Scientist: The target is the proteasome endopeptidase complex from Hamiltosporidium.
Target sequence: MIKKTGTTIIGLKYKEGIIIASDRRATSEYVVDKNCKKLHKISPSIYAAGCGTAADIENVVRMCEKEMSIFCKKYNMPGDIRMCVNILSQHLHSYGGQIGAGLIVCSYSSASRDDGGKDTNNSSSNTSYLFNVHPHGSSSSHEYTSMGSGSLAAIGYLENQYRRGMSKEEGIDLAIKSIGLGVYNDLYSGSGVDVLVIGETVESIYVPLCKKEERDKIVYNRDSVVFIEEEVIFER
Starting binder sequence: GSPTLDDFKKFFRELTVEQLEKFFRILRELMREFFKEKYGDDVDDDFEFDMEEYMEFFSNMSRRSYRRLKKRVLQ
The structures here, and whether each change helps or hurts binding, are computer predictions that no experiment has checked.

Scientist: The first mutant makes two substitutions in the binder's helix 2, Val17 to Ile and Leu20 to Phe. Val17 packs on the target's Tyr157 and Gln161, Leu20 on the target's Gly156, Tyr157, Asn160 and Leu181. Do they favour binding or disfavour it?

Colleague: They disfavour it, by prediction, so the starting design remains the best design so far. Ile17 keeps Tyr157 but loses Gln161, while Phe20 picks up the target's Ala153 and loses Asn160. Perhaps the added bulk fits poorly, though the two changes can't be separated.

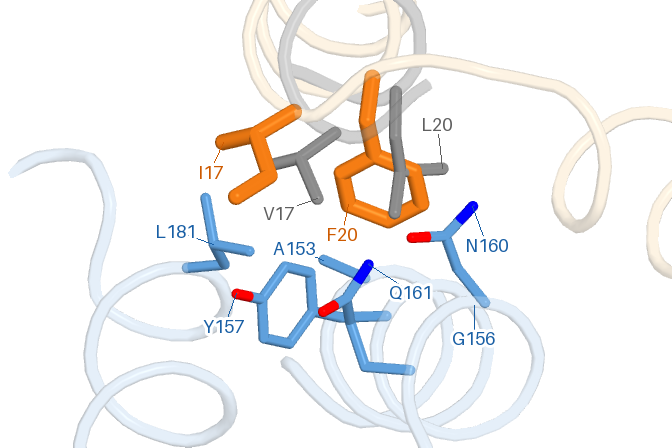
Val17 to Ile and Leu20 to Phe, with the old side chains in gray, the new ones in orange and the target's Ala153, Gly156, Tyr157, Asn160, Gln161 and Leu181 in blue. Dashes in these pictures mark polar contacts in a single prediction; only those that persist from model to model count as bonds in the text.

Scientist: Next, Phe24 to Val in helix 2 with Phe47 to Arg in a loop. Phe24 packs on the target's Leu152, Ala153 and Leu181. Phe47 packs on the target's Met1 and Lys4, and its backbone hydrogen-bonds to Tyr184. What does this pair do to binding?

Colleague: It impairs predicted binding badly, and the starting design stays in place. The model finds no reliable placement for this mutant, so there are no new contacts to read. Val fills less space than Phe, and Arg brings a positive charge near the target's Lys4; either could hurt.

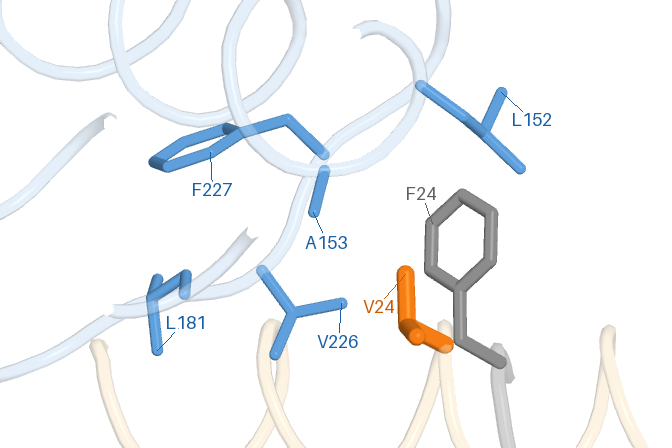
Phe24 to Val, beside the target's Leu152, Ala153, Leu181, Val226 and Phe227.

Scientist: Back to Leu20, now to Ile, together with Asp42 to Glu in a loop. Leu20 has the four contacts already described; Asp42 packs on the target's Met1 and its side chain hydrogen-bonds to that residue's backbone. Is the binder's association with the target weaker or stronger?

Colleague: Weaker, according to the predictions, so this mutant is set aside too. Ile20 keeps Tyr157 and Asn160 but loses Gly156 and Leu181, and Glu42 hardly reaches Met1. Ile is as greasy as Leu but shaped differently, so shape may matter at position 20, though Glu42 could share the blame.

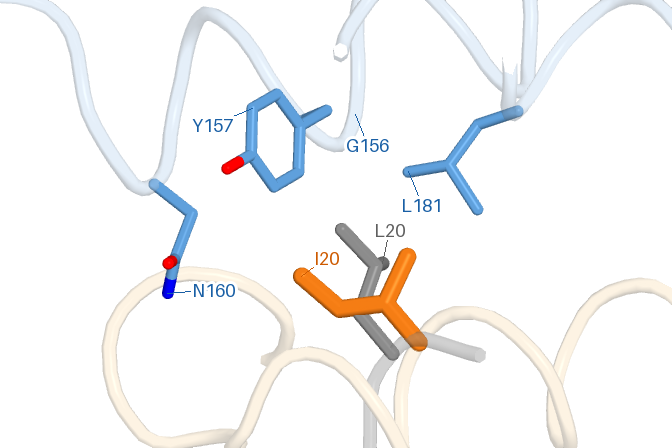
Leu20 to Ile, with the target's Gly156, Tyr157, Asn160 and Leu181.

Scientist: Then Glu21 to Tyr in helix 2 and Arg72 to Lys in helix 4. Glu21 only grazes the target's Leu181, and Arg72 has no steady contact. Tighter, looser or the same?

Colleague: Tighter, as predicted, and this mutant becomes the best design so far. Tyr21 packs on the target's Leu181 and Lys217, whereas Lys72 still touches nothing steadily. The likely gain is an aromatic ring covering surface that Glu21 left mostly bare, but no mutant tests Tyr21 alone.

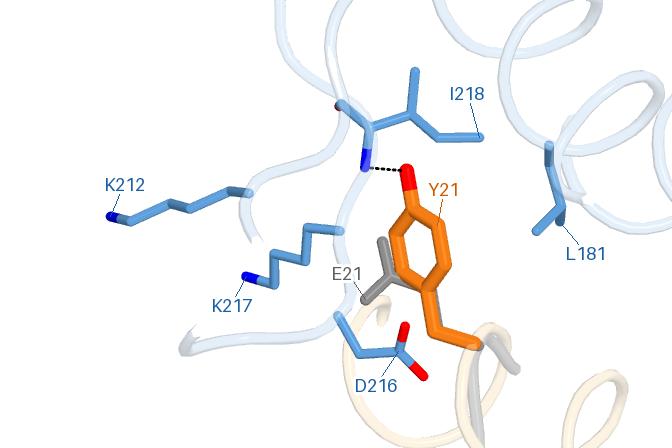
Glu21 to Tyr, with the target's Leu181, Lys212, Asp216, Lys217 and Ile218.

Scientist: On that background, Phe24 to Met comes with Phe49 to Leu in a loop. Phe24 still packs on the target's Leu152, Ala153 and Leu181; Phe49 barely meets Ser149. Is binding favoured or disfavoured?

Colleague: Strongly disfavoured in the predictions, so the Tyr21 design is kept. Met24 holds Ala153 and Leu181 but loses Leu152, although the binder's Phe8 and Phe12 now reach that leucine. Leu49 gains a backbone hydrogen bond to Ser149. Met is greasy but has no ring, which may be what position 24 misses.

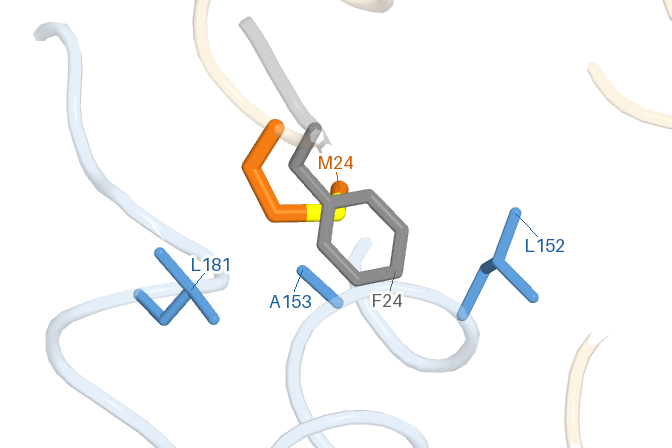
Phe24 to Met, with the target's Leu152, Ala153 and Leu181.

Scientist: Now Phe12 to Asn in helix 1 and Leu15 to Trp in the loop after it. Phe12 packs on the target's Gly156, and the backbones of both residues hydrogen-bond to Asn160. What happens to binding?

Colleague: The predicted effect is a large loss, and the best design so far is unchanged. No dependable complex emerges, so the new contacts are unknown. Asn puts a polar group where a greasy ring sat, a plausible cause, but Trp15 is a big change as well.

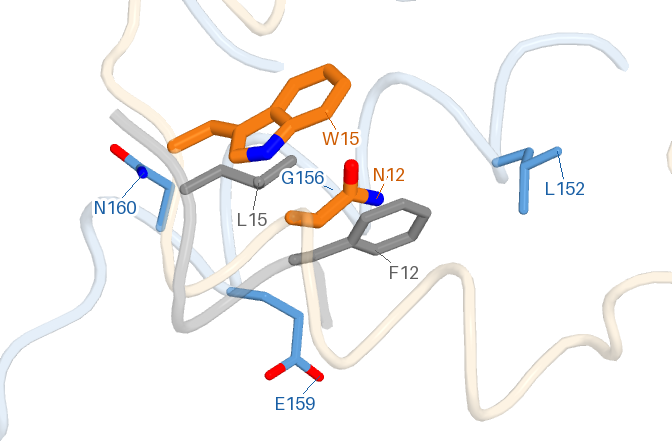
Phe12 to Asn and Leu15 to Trp, with the target's Leu152, Gly156, Glu159 and Asn160.

Scientist: The next mutant carries Arg25 to Glu and Glu33 to Lys, both in helix 2. The binder's Arg25 forms a salt bridge with the target's Asp216, while Glu33 has no steady contact. Does this weaken or strengthen the association?

Colleague: It strengthens it, the model predicts, and both substitutions are carried forward. Glu25 gives up Asp216 but packs on the target's Tyr184 and hydrogen-bonds to it. Tyr21 now packs on Tyr184 too. Lys33 still makes no steady contact, so the new contacts around Tyr184 are the likelier source of the gain.

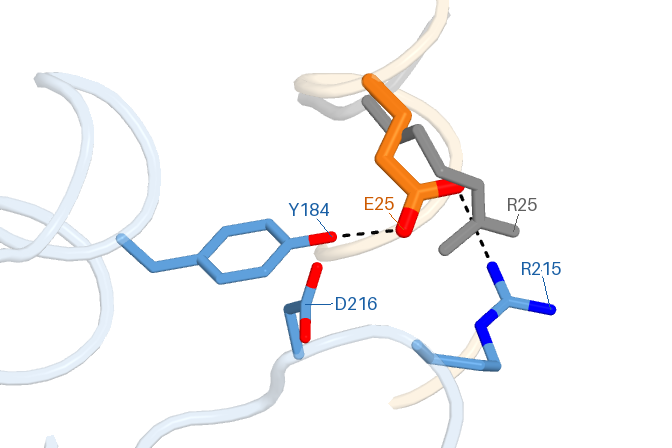
Arg25 to Glu, with the target's Tyr184, Arg215 and Asp216.

Scientist: From there, Leu5 to Ala in helix 1 and Glu25 to Asn. Leu5 barely brushes the target's Leu152, and Glu25 has its packing and hydrogen bond at Tyr184. What is the verdict: tighter, looser or the same?

Colleague: Much looser, by prediction, so Glu25 and Leu5 stay. The binder shifts on the target; Asn25 still packs on Tyr184 but loses the hydrogen bond, and Ala5 touches nothing steadily. Asn is polar but uncharged, so the lost charge may matter, with Ala5 a possible contributor.

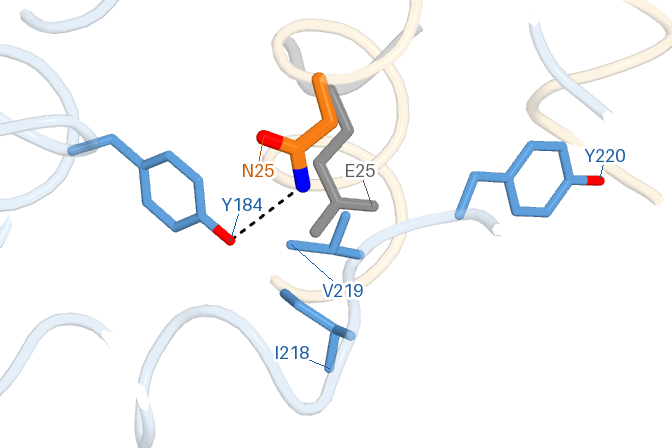
Glu25 to Asn, with the old binder laid onto the new pose and the target's Tyr184, Ile218, Val219 and Tyr220.

Scientist: What about Glu25 to Ile with Tyr39 to Leu, also in helix 2? Tyr39 packs on the target's Ile2, and Glu25 is as before. Does that favour binding?

Colleague: No, the predictions disfavour it, and the best design so far holds. The binder shifts again. Ile25 packs on the target's Val219, Tyr220 and Val225, but Leu39 loses its steady contact. Greasy packing at position 25 apparently doesn't make up for the missing acid and the lost Tyr39 ring together.

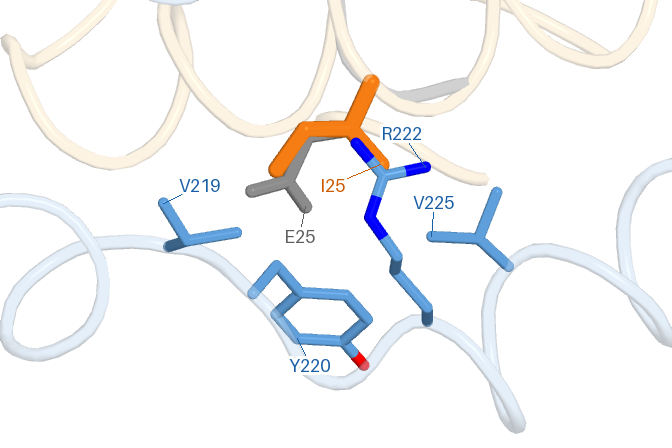
Glu25 to Ile, with the old binder laid onto the new pose and the target's Val219, Tyr220, Arg222 and Val225.

Scientist: Another mutant has Leu15 to Ala and Phe24 to Thr. Leu15's backbone hydrogen-bonds to the target's Asn160, and Phe24 packs on Leu152, Ala153 and Leu181. How does binding respond?

Colleague: It is severely impaired in the predictions, so neither substitution is kept. The model can't place this binder reliably. Thr is smaller and more polar than Phe, which suits a greasy patch poorly, though Ala15 also removes bulk.

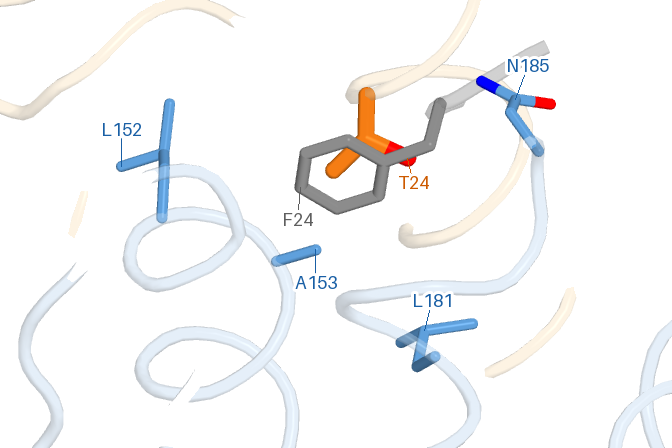
Phe24 to Thr, with the target's Leu152, Ala153, Leu181 and Asn185.

Scientist: Phe12 returns, this time to Tyr, with Glu53 to Asp in helix 3. Phe12 packs on the target's Gly156 and its backbone bonds to Asn160; Glu53 forms a salt bridge with the target's Lys4. Weaker or stronger?

Colleague: Far weaker, as modelled, and the best design so far is retained. Again there is no trustworthy complex to inspect. Tyr keeps the ring but adds a polar hydroxyl, which may be unwelcome there; Asp keeps the charge on a shorter side chain. The pair leaves the cause open.

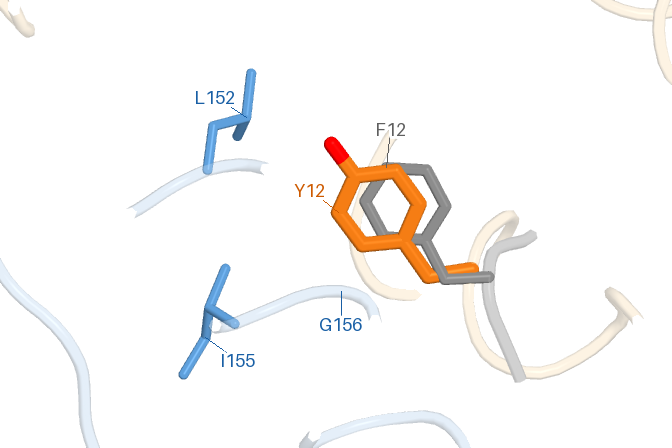
Phe12 to Tyr, with the target's Leu152, Ile155 and Gly156.

Scientist: Then Leu5 to Trp and Phe47 to Asn. Leu5 barely touches the target's Leu152, and Phe47 now barely touches Ile2. Tighter, looser or the same?

Colleague: Much looser, the predictions say, so this one is dropped. Trp5 actually gains packing on the target's Leu152 and Ile155, while Asn47 has no steady contact. The binder shifts and Tyr21 loses Lys217. The contacts don't really explain so large a drop.

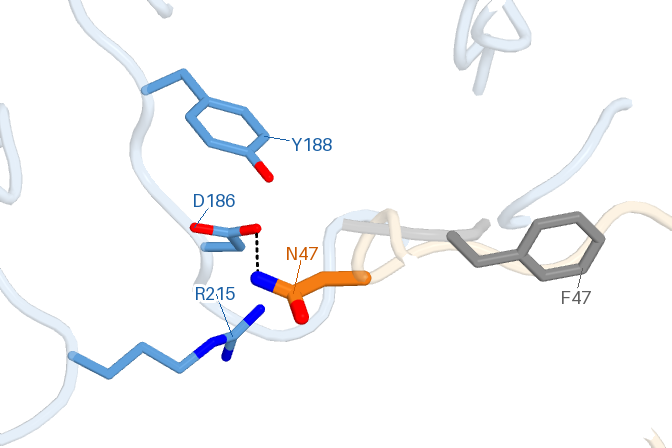
Phe47 to Asn, with the old binder laid onto the new pose and the target's Asp186, Tyr188 and Arg215.

Scientist: Next, Glu18 to Ser and Glu25 to Tyr, both in helix 2. Glu18 forms a salt bridge with the target's Lys217; Glu25 packs on and hydrogen-bonds to Tyr184. Favourable or unfavourable?

Colleague: Unfavourable for predicted binding, and the best design so far keeps both acids. In a shifted pose, Tyr25 packs on the target's Tyr220 and Val225 and hydrogen-bonds to Arg222, but Ser18 touches nothing steadily. Losing two negative charges near positive target residues may outweigh those gains.

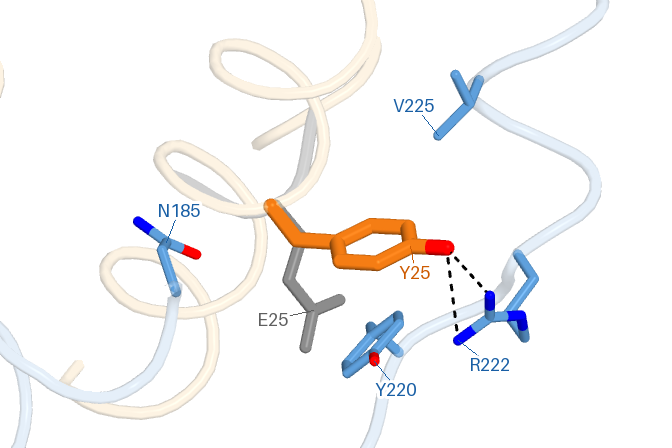
Glu25 to Tyr, with the old binder laid onto the new pose and the target's Asn185, Tyr220, Arg222 and Val225.

Scientist: In helix 3, Phe57 to Ala and Asn60 to His. Neither old residue has a steady contact with the target. What do they do?

Colleague: They enhance predicted binding, and this mutant becomes the best design so far. The binder shifts: Ala57 packs on the target's Phe234, and His60 packs on Glu235, with its side chain and its backbone both hydrogen-bonding to that residue's backbone. Glu25 now forms a salt bridge with the target's Arg222. Trimming Phe57 may make room for the end of the target chain, though the two changes arrive together.

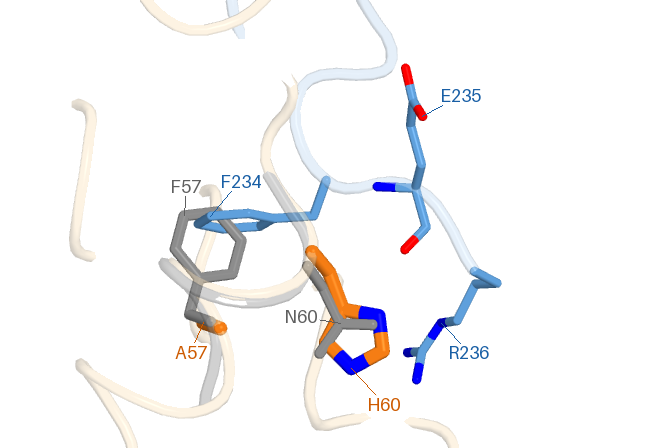
Asn60 to His and Phe57 to Ala, with the old binder laid onto the new pose and the target's Phe234, Glu235 and Arg236.

Scientist: With that in place, Glu25 to Arg and Tyr54 to Phe in helix 3. Glu25 packs on the target's Tyr220 and pairs with Arg222; Tyr54 packs on Leu152. Does the association weaken or strengthen?

Colleague: It weakens greatly, by prediction, so Glu25 and Tyr54 remain. Phe54 still packs on Leu152, but Arg25 only skims the target's Tyr184, Tyr220 and Asn221. The likely problem is a positive charge facing the target's Arg222.

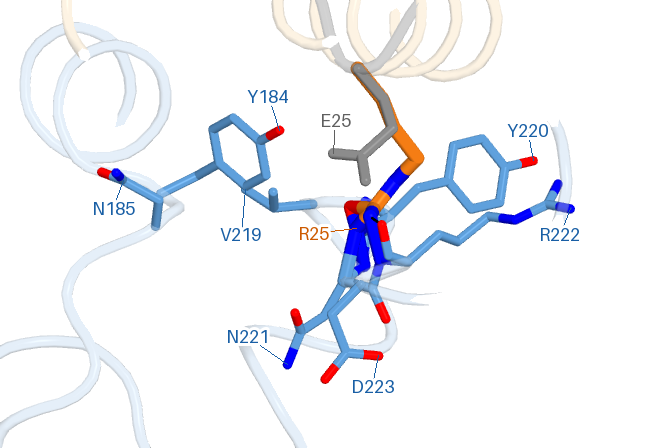
Glu25 to Arg, with the target's Tyr184, Asn185, Val219, Tyr220, Asn221, Arg222 and Asp223.

Scientist: And Glu48 to Arg in a loop, with Ala57 to Asn? Glu48 forms a salt bridge with the target's Arg25 and packs on and hydrogen-bonds to Ser149, despite sitting near the like-charged Asp186. Ala57 packs on Phe234. What's the verdict?

Colleague: Much looser, as predicted, so the best design so far stands. Arg48 packs on the target's Asn185 and Asp186 but loses Arg25 and Ser149, and Asn57 loses Phe234. Reversing the charge beside the target's Arg25 is a likely cost, with polar Asn57 perhaps adding to it.

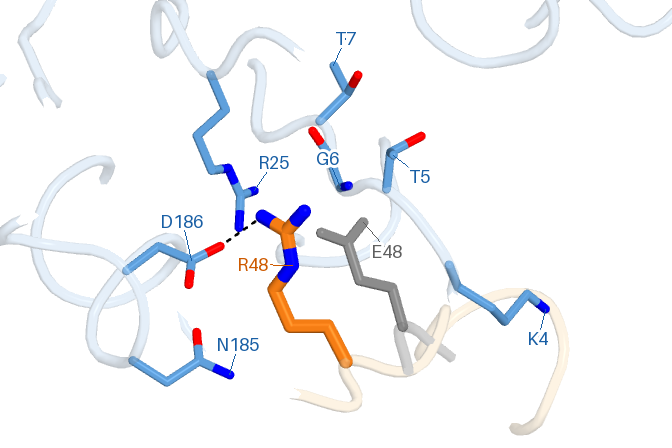
Glu48 to Arg, with the target's Lys4, Thr5, Gly6, Thr7, Arg25, Asn185 and Asp186.

Scientist: Which design is the overall best, then?

Colleague: The one with Tyr21, Glu25, Lys33, Ala57, His60 and Lys72, predicted to bind far better than the start.
Final binder sequence: GSPTLDDFKKFFRELTVEQLYKFFEILRELMRKFFKEKYGDDVDDDFEFDMEEYMEAFSHMSRRSYRRLKKKVLQ

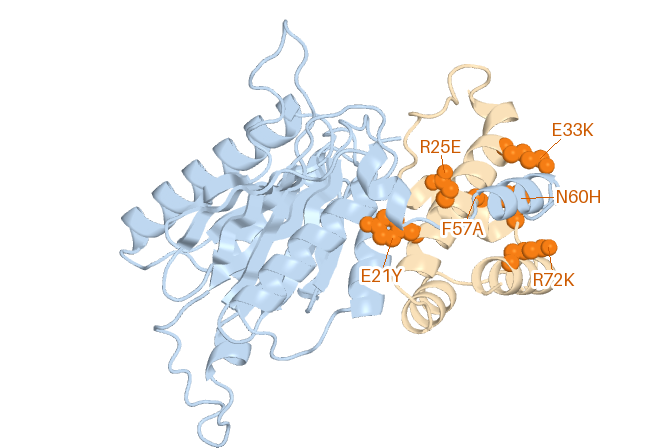
The whole final complex, with the target in pale blue, the binder in pale orange and the side chains that differ from the start as orange spheres.

Scientist: What does this target want from a binder?

Colleague: The predictions favour a greasy core. Phe24 sits on the target's Leu152, Ala153 and Leu181, and Val, Met and Thr all do far worse there. Phe12 looks similarly strict, since Asn and Tyr both fail, and Leu20 does better than Phe or Ile. Each of those substitutions has a partner, so the lesson is strong but not proven.

Around the core, charge matters. Position 25 favours Glu, which ends up paired with the target's Arg222; Asn, Ile, Tyr and Arg all lose ground. Glu48 beside the target's Arg25 and Glu53 beside Lys4 seem worth keeping. Tyr21 adds useful aromatic cover over Leu181 and Tyr184.

At the end of the target chain, the predictions favour a small Ala57 against Phe234 and a His60 that can bond to the backbone of Glu235. In the final model, Lys33 and Lys72 also reach this side of the target, at Glu229 and Glu231. What to avoid is polar or undersized side chains in the core, and positive charge facing the target's Arg25 or Arg222.